# Mutating a minibinder against recombination endonuclease VII

The surface this binder covers on recombination endonuclease VII runs from strands and loops near the start of the target sequence, across a short helix and a long acidic loop, to a later helix. The binder is a 92-residue miniprotein with four helices.

Target sequence: MLLKNISKRLIVVEDKKIIPGYFAEVSDTYAAHPVVIDMIANKELEKVENCKDAATISEETGNGQGSEEVDFKDMKVSELETYASEHGIDLTGAKTKEEKIALIKANESN

Starting binder: SSSDRKALLKIAFAFYQVVQEGTIVSILKFAKAVKKYPKQFDEFLKQLKDMNLDYLKDALAALEKNEARLRKLLGDNYDKLKAAVEKAIAAQ

Folding the sequences together gives this model.
Amino acid sequence: MLLKNISKRLIVVEDKKIIPGYFAEVSDTYAAHPVVIDMIANKELEKVENCKDAATISEETGNGQGSEEVDFKDMKVSELETYASEHGIDLTGAKTKEEKIALIKANESN
Amino acid sequence: SSSDRKALLKIAFAFYQVVQEGTIVSILKFAKAVKKYPKQFDEFLKQLKDMNLDYLKDALAALEKNEARLRKLLGDNYDKLKAAVEKAIAAQ
């Protein structure tokens, strides 16, 4: 069964993350779950017969896919400072990029 | 085809995260994906017309809010992306 995400939010079905406007192929067994039936009834998912581009069919998240990773060491100092500001991390006393990364990582451990 | 699908999904998911979160990390992930997969970025722009109108409005707001950072990281691709979102909204 092919389902389209017609909502504005991320939908997760059968371990597939479906962004708005994208599709997932789900088993008929899983499509019978009350949650999926409710999402179709609430016009968050739409049953479709086909899609124009197989590249828009979502994959299981736990199978070697996902967003790009961003390593702190690949970030510019200004970007690390923005990250710290967004997370309430005080970088006072850190003079080098490596010292700033160490403070950020220490804060994440807690 | 499988690698093309993975690349398109990475761009689309990274853009969704910019729209929802708007954090420096979400913006960096998106810019990295666009730079790495320019062909799939162009394909992603064509798909915007098929997306939910409220999502497209949120996307336009996120692009305007983060214009300075996105323009610096994306270069000319920022204007392409914003124009594509505006066109997709107008087509509704």

Every structure and every effect on binding described here comes from computation, with no experiment behind it. Each variant is compared with the working design, the best sequence up to that point, and all mutations are in the binder.

## Asparagine in place of Ile24, arginine in place of Glu43, tryptophan in place of Tyr55

This variant is predicted to bind more weakly and is set aside. In the starting binder, Ile24 on helix 2 rests against target Glu79, Thr82 and Tyr83, Tyr55 on helix 4 lies on target Lys8 and Pro20, and Glu43 sits near the like-charged target Asp53. The variant cannot be placed reliably, so disrupted packing is only a possible cause.

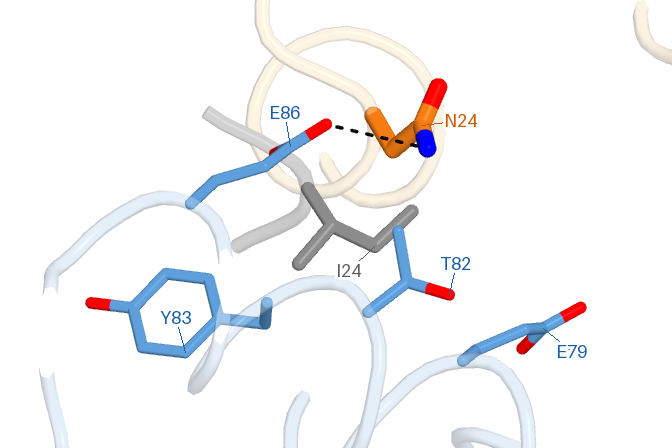
Asparagine in place of Ile24, with the old side chain gray, the new one orange, and target Glu79, Thr82, Tyr83 and Glu86 blue. Here and below, any dashes link polar atoms that lie close in one sampled model; the text goes by what most predictions agree on, which may be fewer bonds.

## Arginine in place of Lys6, glutamate in place of Gln17, glycine in place of Phe44, asparagine in place of Asp54

Predicted binding is improved, and all four mutations are kept. On helix 1, Lys6 only grazed the target, whereas arginine forms a salt bridge with target Glu59 and a hydrogen bond to the backbone of target Asn63. Binder Glu17 adds a hydrogen bond to target Ser67. These polar gains may outweigh the contact lost at binder positions 44, 47 and 54.

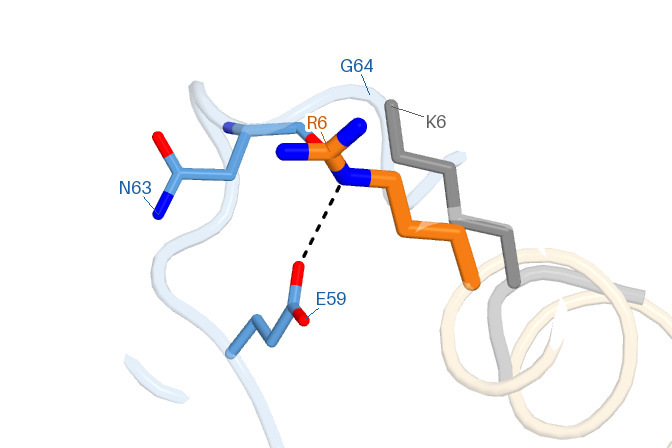
Arginine in place of Lys6, beside target Glu59, Asn63 and Gly64.

## Threonine in place of Leu9, methionine in place of Ala12, leucine in place of Phe13

Predicted affinity is lower, so the working design stands. Binder Leu9 lay against target Tyr22, Ser58 and Glu59, and the shorter threonine holds none of them. Methionine, despite its size, meets target Tyr22 less well than alanine did, while binder Leu13 trades target Leu10 for Lys17. Helix 1 probably fits less snugly.

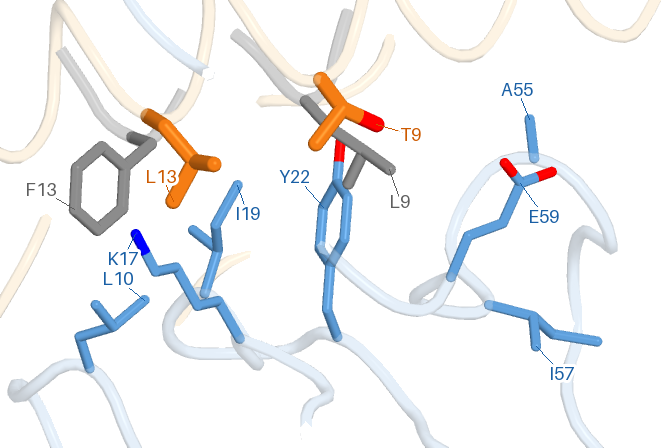
Leucine in place of Phe13 and threonine in place of Leu9, near target Leu10, Ile19, Tyr22 and Glu59.

## Tyrosine in place of Phe13, glutamine in place of Glu21, lysine in place of Leu73

The combination is computed to be favorable and is carried forward. Binder Leu73 made no lasting contact, but lysine reaches from helix 4 to pair with target Glu79, albeit near the positive target Lys76. Binder Tyr13 keeps a ring on target Leu10 while losing target Ile19, and Gln21 stays off the interface. The salt bridge is a plausible contributor, though it is not tested alone.

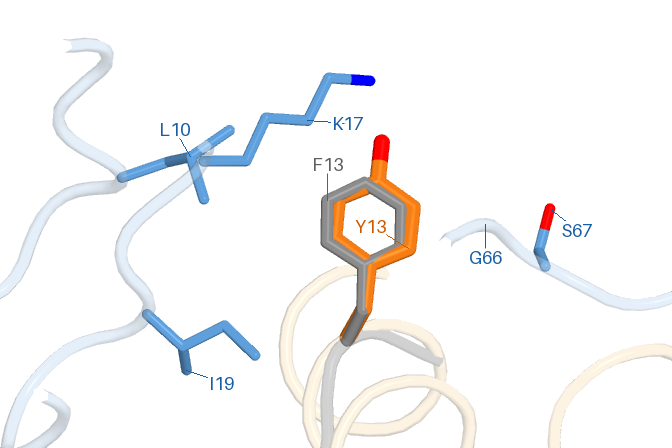
Tyrosine in place of Phe13, with target Leu10, Ile19, Gly66 and Ser67.

## Methionine in place of Tyr13, serine in place of Asn52, phenylalanine in place of Asn54, isoleucine in place of Asp58

Predicted binding is greatly reduced, and the set is dropped. Binder Asn52, Asn54 and Asp58 all met target Lys8, the aspartate through a salt bridge that isoleucine cannot make. The ring on target Leu10 also goes. No trustworthy model of the complex emerges to show which loss matters.

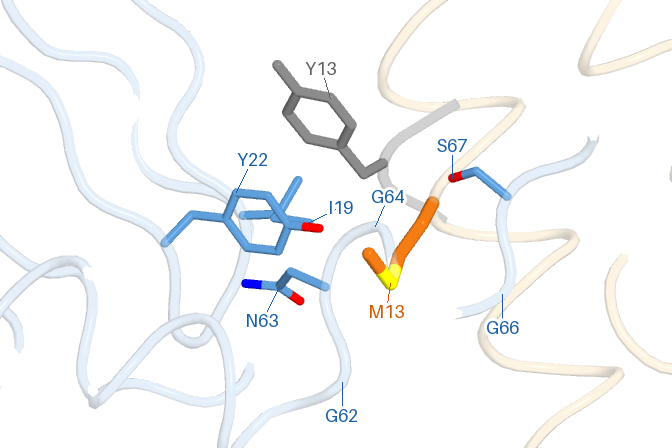
Methionine in place of Tyr13, with target Ile19, Tyr22, Gly66 and Ser67.

## Isoleucine in place of Tyr16, threonine in place of Ile24, alanine in place of Asn52

These mutations are predicted to weaken binding and are not kept. Binder Tyr16 covered target Arg9, Leu10 and Pro20 and hydrogen-bonded to the Leu10 backbone; isoleucine reaches Leu10 and Ile19 but loses that bond. Binder Thr24 gains a hydrogen bond to target Glu86 yet gives up target Thr82 and Tyr83, and Ala52 shifts to target Pro20. The new polar contacts apparently do not repay the losses.

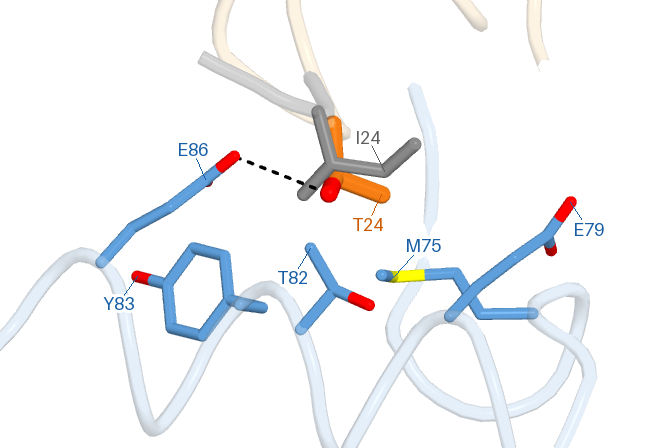
Threonine in place of Ile24, facing target Glu79, Thr82, Tyr83 and Glu86.

## Tyrosine in place of Arg6 and of Ala12

The pair is computed to be unfavorable and is discarded. Binder Tyr6 contacts target Glu60 but cannot replace arginine's salt bridge to target Glu59, and binder Arg5 loses its own bridge there too. Tyr12 only brushes target Tyr22, against which alanine sat closely. Both lost charge pairing and excess bulk may contribute.

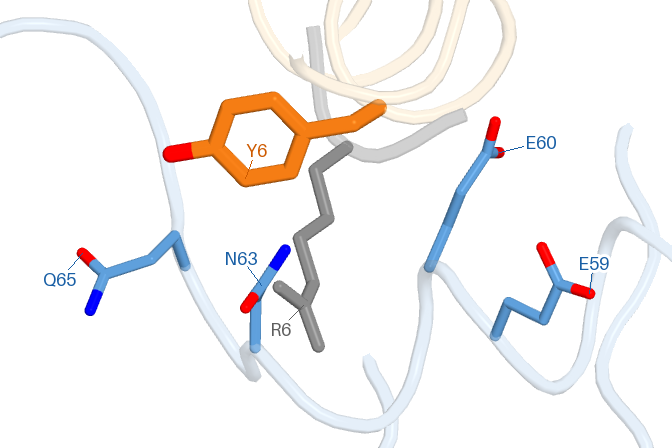
Tyrosine in place of Arg6, near target Glu59, Glu60 and Asn63.

## Aspartate in place of Glu43, arginine in place of Tyr55

Predicted affinity is much lower, and neither mutation is adopted. Binder Asp43 withdraws from target Asp53, which would seem harmless. Arg55 still lies on target Lys8 and Pro20, but puts a positive charge where an aromatic ring met the lysine. That mismatch may explain why other contacts loosen, including binder Tyr16 on target Arg9 and binder Met51 on target Tyr22.

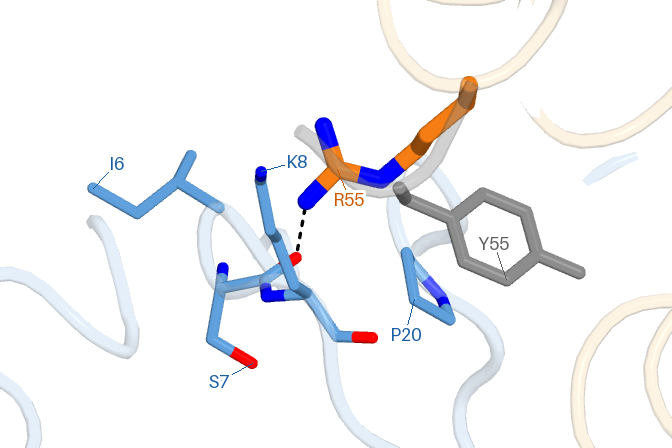
Arginine in place of Tyr55, beside target Lys8 and Pro20.

## Alanine in place of Leu8, proline in place of Asn52

This variant is predicted to bind more tightly and becomes the working design. In the loop before helix 4, proline gives up asparagine's hydrogen bond to the backbone of target Ile6 and nestles against target Ile6 and Pro20. Alanine loses leucine's contact with target Ala55, while binder Leu9 picks up target Glu59. Proline may help by stiffening the loop and offering a nonpolar surface.

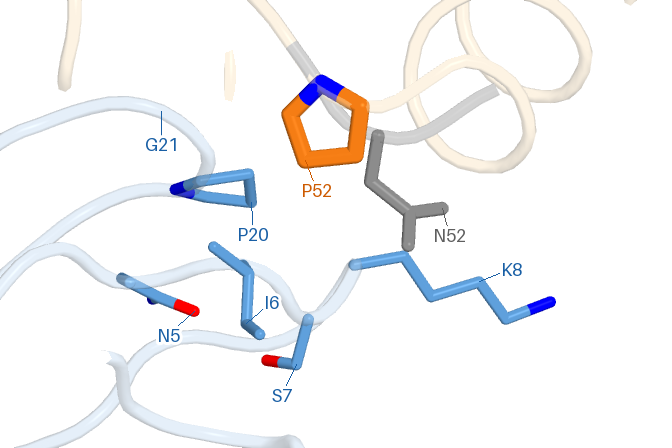
Proline in place of Asn52, among target Ile6, Ser7, Lys8 and Pro20.

## Glutamate in place of Arg6, leucine in place of Tyr16, phenylalanine in place of Gln47

Predicted binding is reduced, leaving the working design as it was. Each mutation removes a polar link, and any could be responsible. Binder Glu6 cannot pair with target Glu59, Leu16 loses the hydrogen bond to target Leu10, and Phe47 on helix 3 touches target Asp53 without glutamine's hydrogen bond.

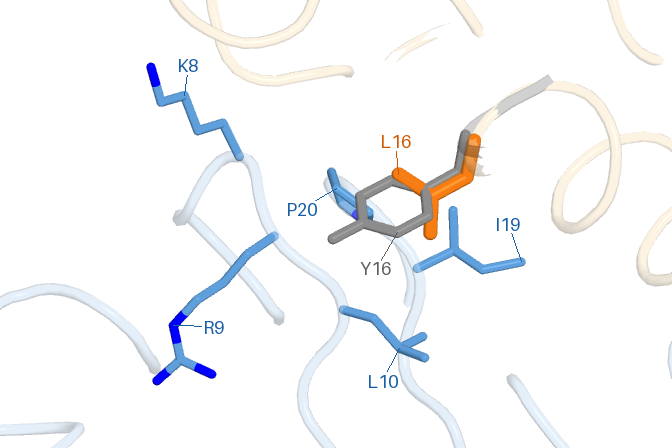
Leucine in place of Tyr16, with target Arg9, Leu10, Ile19 and Pro20.

## Leucine in place of Val25, glutamine in place of Asp50

Predicted binding is essentially unchanged, and the pair is not kept. Binder Leu25 reaches target Val70 as well as Tyr83, which valine already touched. Gln50 hydrogen-bonds with target Lys4 and Gly21, where aspartate made only glancing contact. Extra contacts evidently do not guarantee a predicted gain.

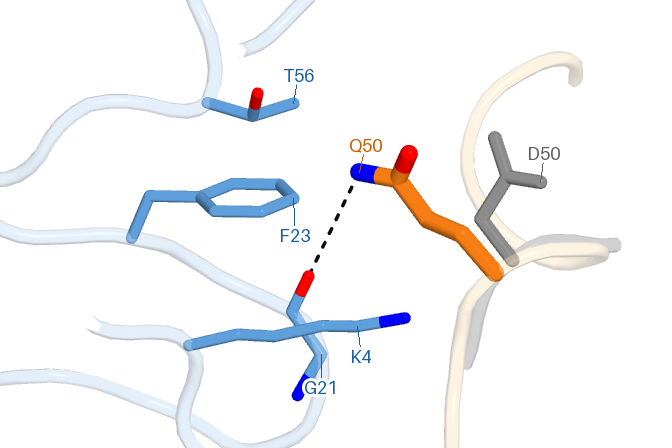
Glutamine in place of Asp50, near target Lys4 and Gly21.

## Threonine in place of Ile24, arginine in place of Pro52, phenylalanine in place of Tyr55

This set is computed to be strongly unfavorable and is dropped. It shrinks the binder side chain on target Thr82 and Tyr83, replaces the rigid proline on target Ile6 and Pro20, and removes a hydroxyl from the ring on target Lys8. The modelled arrangement is too uncertain to reveal new contacts.

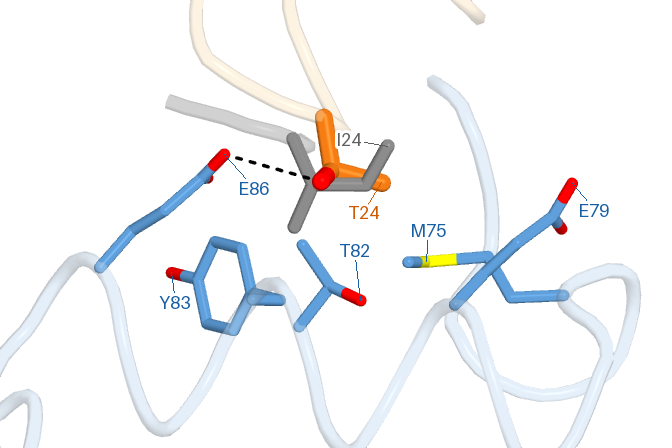
Threonine in place of Ile24, shown with target Glu79, Thr82, Tyr83 and Glu86.

## Lysine in place of Arg6, histidine in place of Tyr13, serine in place of Thr23, proline in place of Ile24

The variant is predicted to bind far more weakly and is set aside. Binder Pro24 retains only target Thr82 and, lacking an amide hydrogen, cannot donate a backbone hydrogen bond to target Glu86. Ser23 also slips from that glutamate. On helix 1, Lys6 touches target Glu59 without a salt bridge and His13 leaves target Leu10, so the damage may be spread widely.

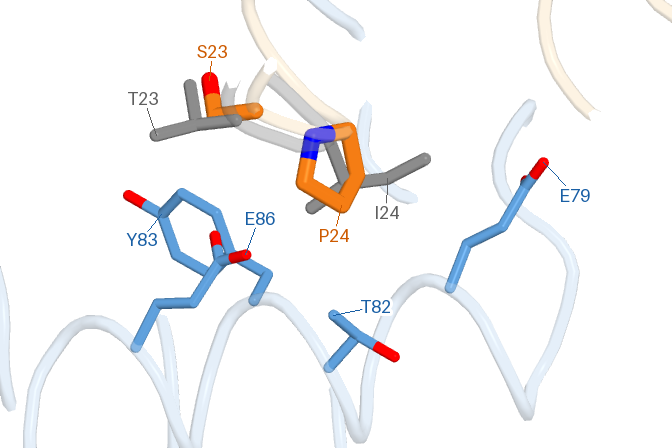
Proline in place of Ile24 and serine in place of Thr23, by target Glu79, Thr82, Tyr83 and Glu86.

## Leucine in place of Val25, phenylalanine in place of Gly44, proline in place of Lys49

Predicted affinity is higher, and all three are carried forward. Binder Leu25 again spans target Val70 and Tyr83. On helix 3, the restored Phe44 skims target Tyr22, while position 49 still makes no lasting contact. Binder Ala12 gains target Ile19. Since Leu25 brought no predicted gain alongside Gln50, the helix 3 mutations may matter, but the contacts do not show how.

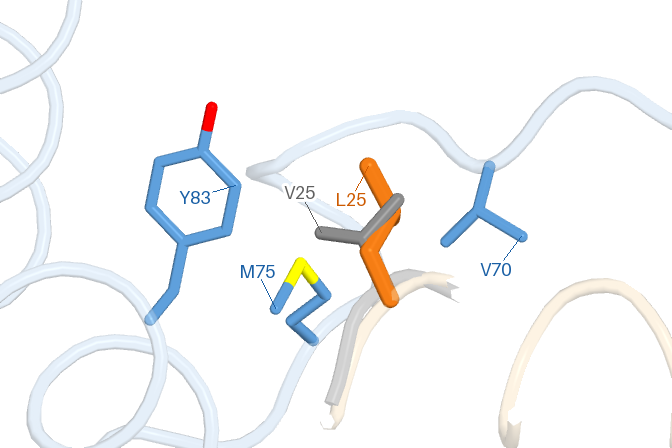
Leucine in place of Val25, with target Val70, Met75 and Tyr83.

## Glutamine in place of Leu9, histidine in place of Leu28, glutamate in place of Lys73

Predicted binding is sharply reduced, so none is retained. Binder Leu28 lay across target Val70, Met75 and Glu79, whereas the more polar histidine scarcely reaches Met75. Glu73 forfeits the salt bridge to target Glu79. Gln9 keeps target Tyr22 and finds backbone hydrogen bonds, but the binder shifts position, perhaps because its nonpolar anchoring is eroded.

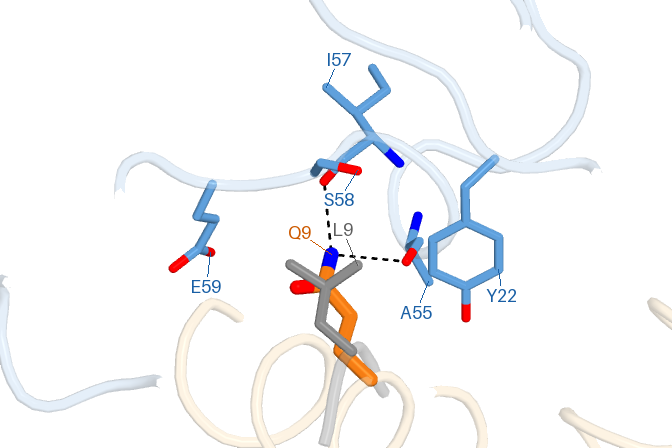
Glutamine in place of Leu9, near target Tyr22, Ala55 and Ile57.

## Tyrosine in place of Arg6, leucine in place of Gly22

These mutations are predicted to weaken binding and are discarded. In the current model, binder Arg6 only grazes target Glu59, and tyrosine actually adds packing on target Glu59 and Asn63. Loop position 22 stays at the fringe of target Glu86. The contacts explain little; lost positive charge or lost glycine flexibility could be the cause.

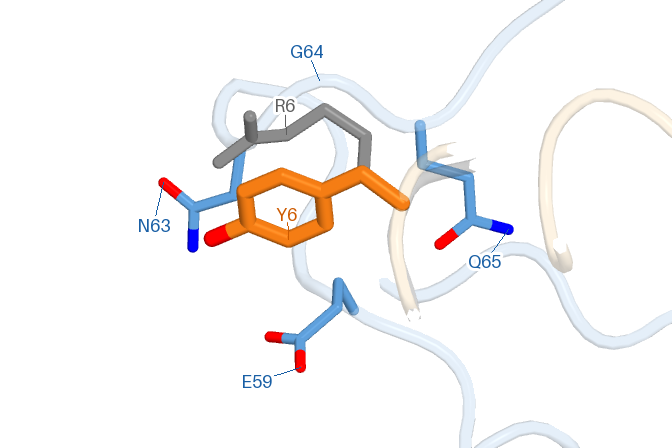
Tyrosine in place of Arg6, beside target Glu59, Asn63 and Gly64.

## Proline in place of Ala8 and of Lys10, arginine in place of Lys29

Predicted affinity is far lower, and the working design stays. Binder Arg29 keeps lysine's contacts with target Ser67 and Val70, but Pro10 loses the salt bridge to target Glu68. Two prolines probably distort helix 1, consistent with binder Arg5 leaving target Ala55 and binder Leu9 leaving target Ser58.

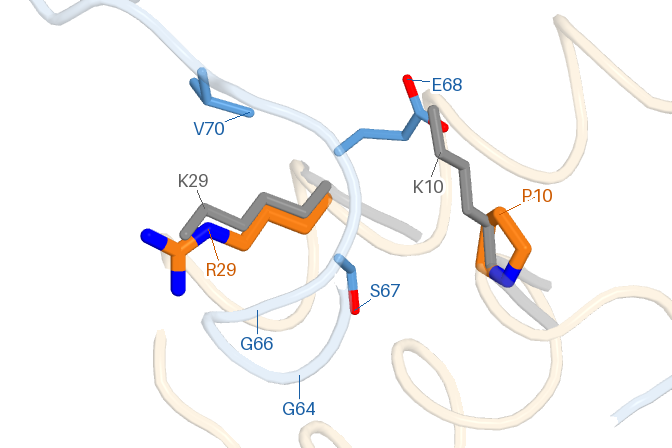
Arginine in place of Lys29 and proline in place of Lys10, with target Ser67, Glu68 and Val70.

## Phenylalanine in place of Tyr13, lysine in place of Leu28 and of Pro52

The combination is computed to be very unfavorable and is not adopted. Binder Lys28 gains a salt bridge to target Glu79, but holding a charge against target Val70 and Met75 is probably costly. Lys52 loses proline's packing on target Ile6 and Pro20, and Phe13 exchanges target Gly66 and Ser67 for Lys17 and Ile19.

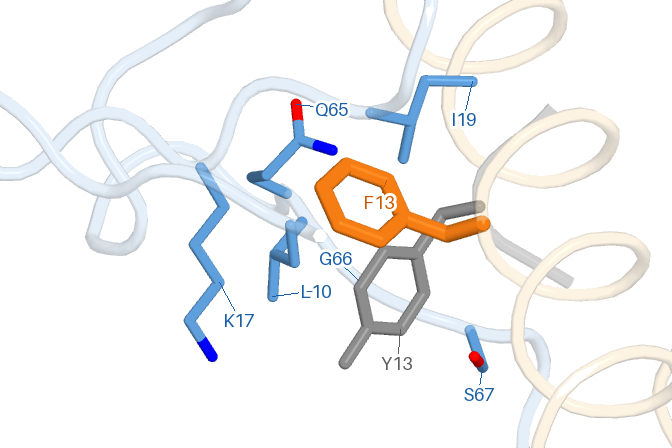
Phenylalanine in place of Tyr13, among target Leu10, Lys17, Ile19, Gly66 and Ser67.

## Lysine in place of Tyr13, arginine in place of Tyr16, tyrosine in place of Asp58

This variant is predicted to bind much more weakly and is dropped. Both binder rings on target Leu10 become positive side chains, one at a position next to target Arg9, and the acidic partner of target Lys8 disappears. Repulsion and lost packing are reasonable guesses, but there is no dependable model of the complex to check.

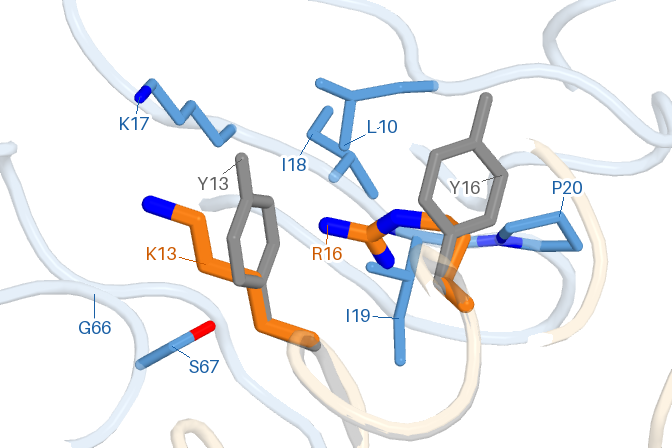
Arginine in place of Tyr16 and lysine in place of Tyr13, overlaid on the working design's pose near target Leu10, Ile19 and Pro20.

## What this target wants from a binder

The best design overall is the one that last took up Leu25, Phe44 and Pro49: SSSDRRAALKIAYAFYEVVQQGTILSILKFAKAVKKYPKQFDEFLKQLPDMPLNYLKDALAALEKNEARLRKKLGDNYDKLKAAVEKAIAAQ

It differs from the start by Arg6, Ala8, Tyr13, Glu17, Gln21, Leu25, Pro49, Pro52, Asn54 and Lys73. Its interface is modelled with confidence, and it is predicted to bind far more tightly than the starting binder.

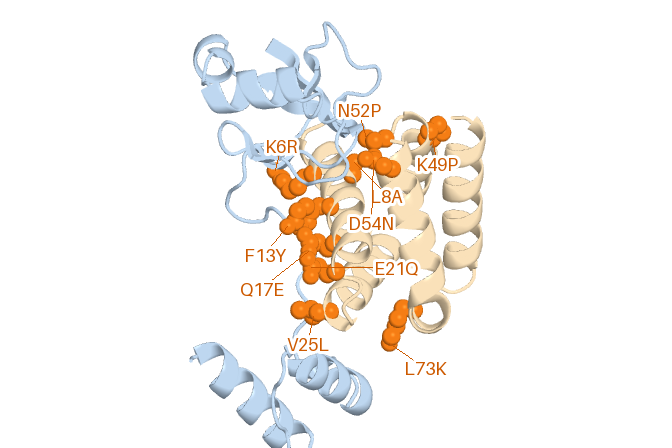
The final complex, with the target pale blue, the binder pale orange and side chains that differ from the start as orange spheres.

Because the mutations come in groups, preferences at single positions remain inferences. Around target Leu10, Ile19, Pro20 and Tyr22, the predictions favor aromatic rings at binder positions 13, 16 and 55, with leucine at 9, a small alanine at 12 and proline at 52. Against the patch formed by target Val70, Met75 and Tyr83, they favor aliphatic side chains at binder positions 24, 25 and 28, with the backbone at 24 free to hydrogen-bond to target Glu86.

Around this packing, the predictions favor complementary charges: binder Arg5 and Arg6 near target Glu59, binder Lys10 and Lys36 at target Glu68, binder Lys73 at target Glu79, binder Arg69 at target Glu86, and binder Asp58 at target Lys8. They disfavor polar or charged replacements for the nonpolar and aromatic anchors, bulk at binder position 12, and proline within helix 1 or at position 24, even when a variant gains a hydrogen bond or salt bridge in exchange.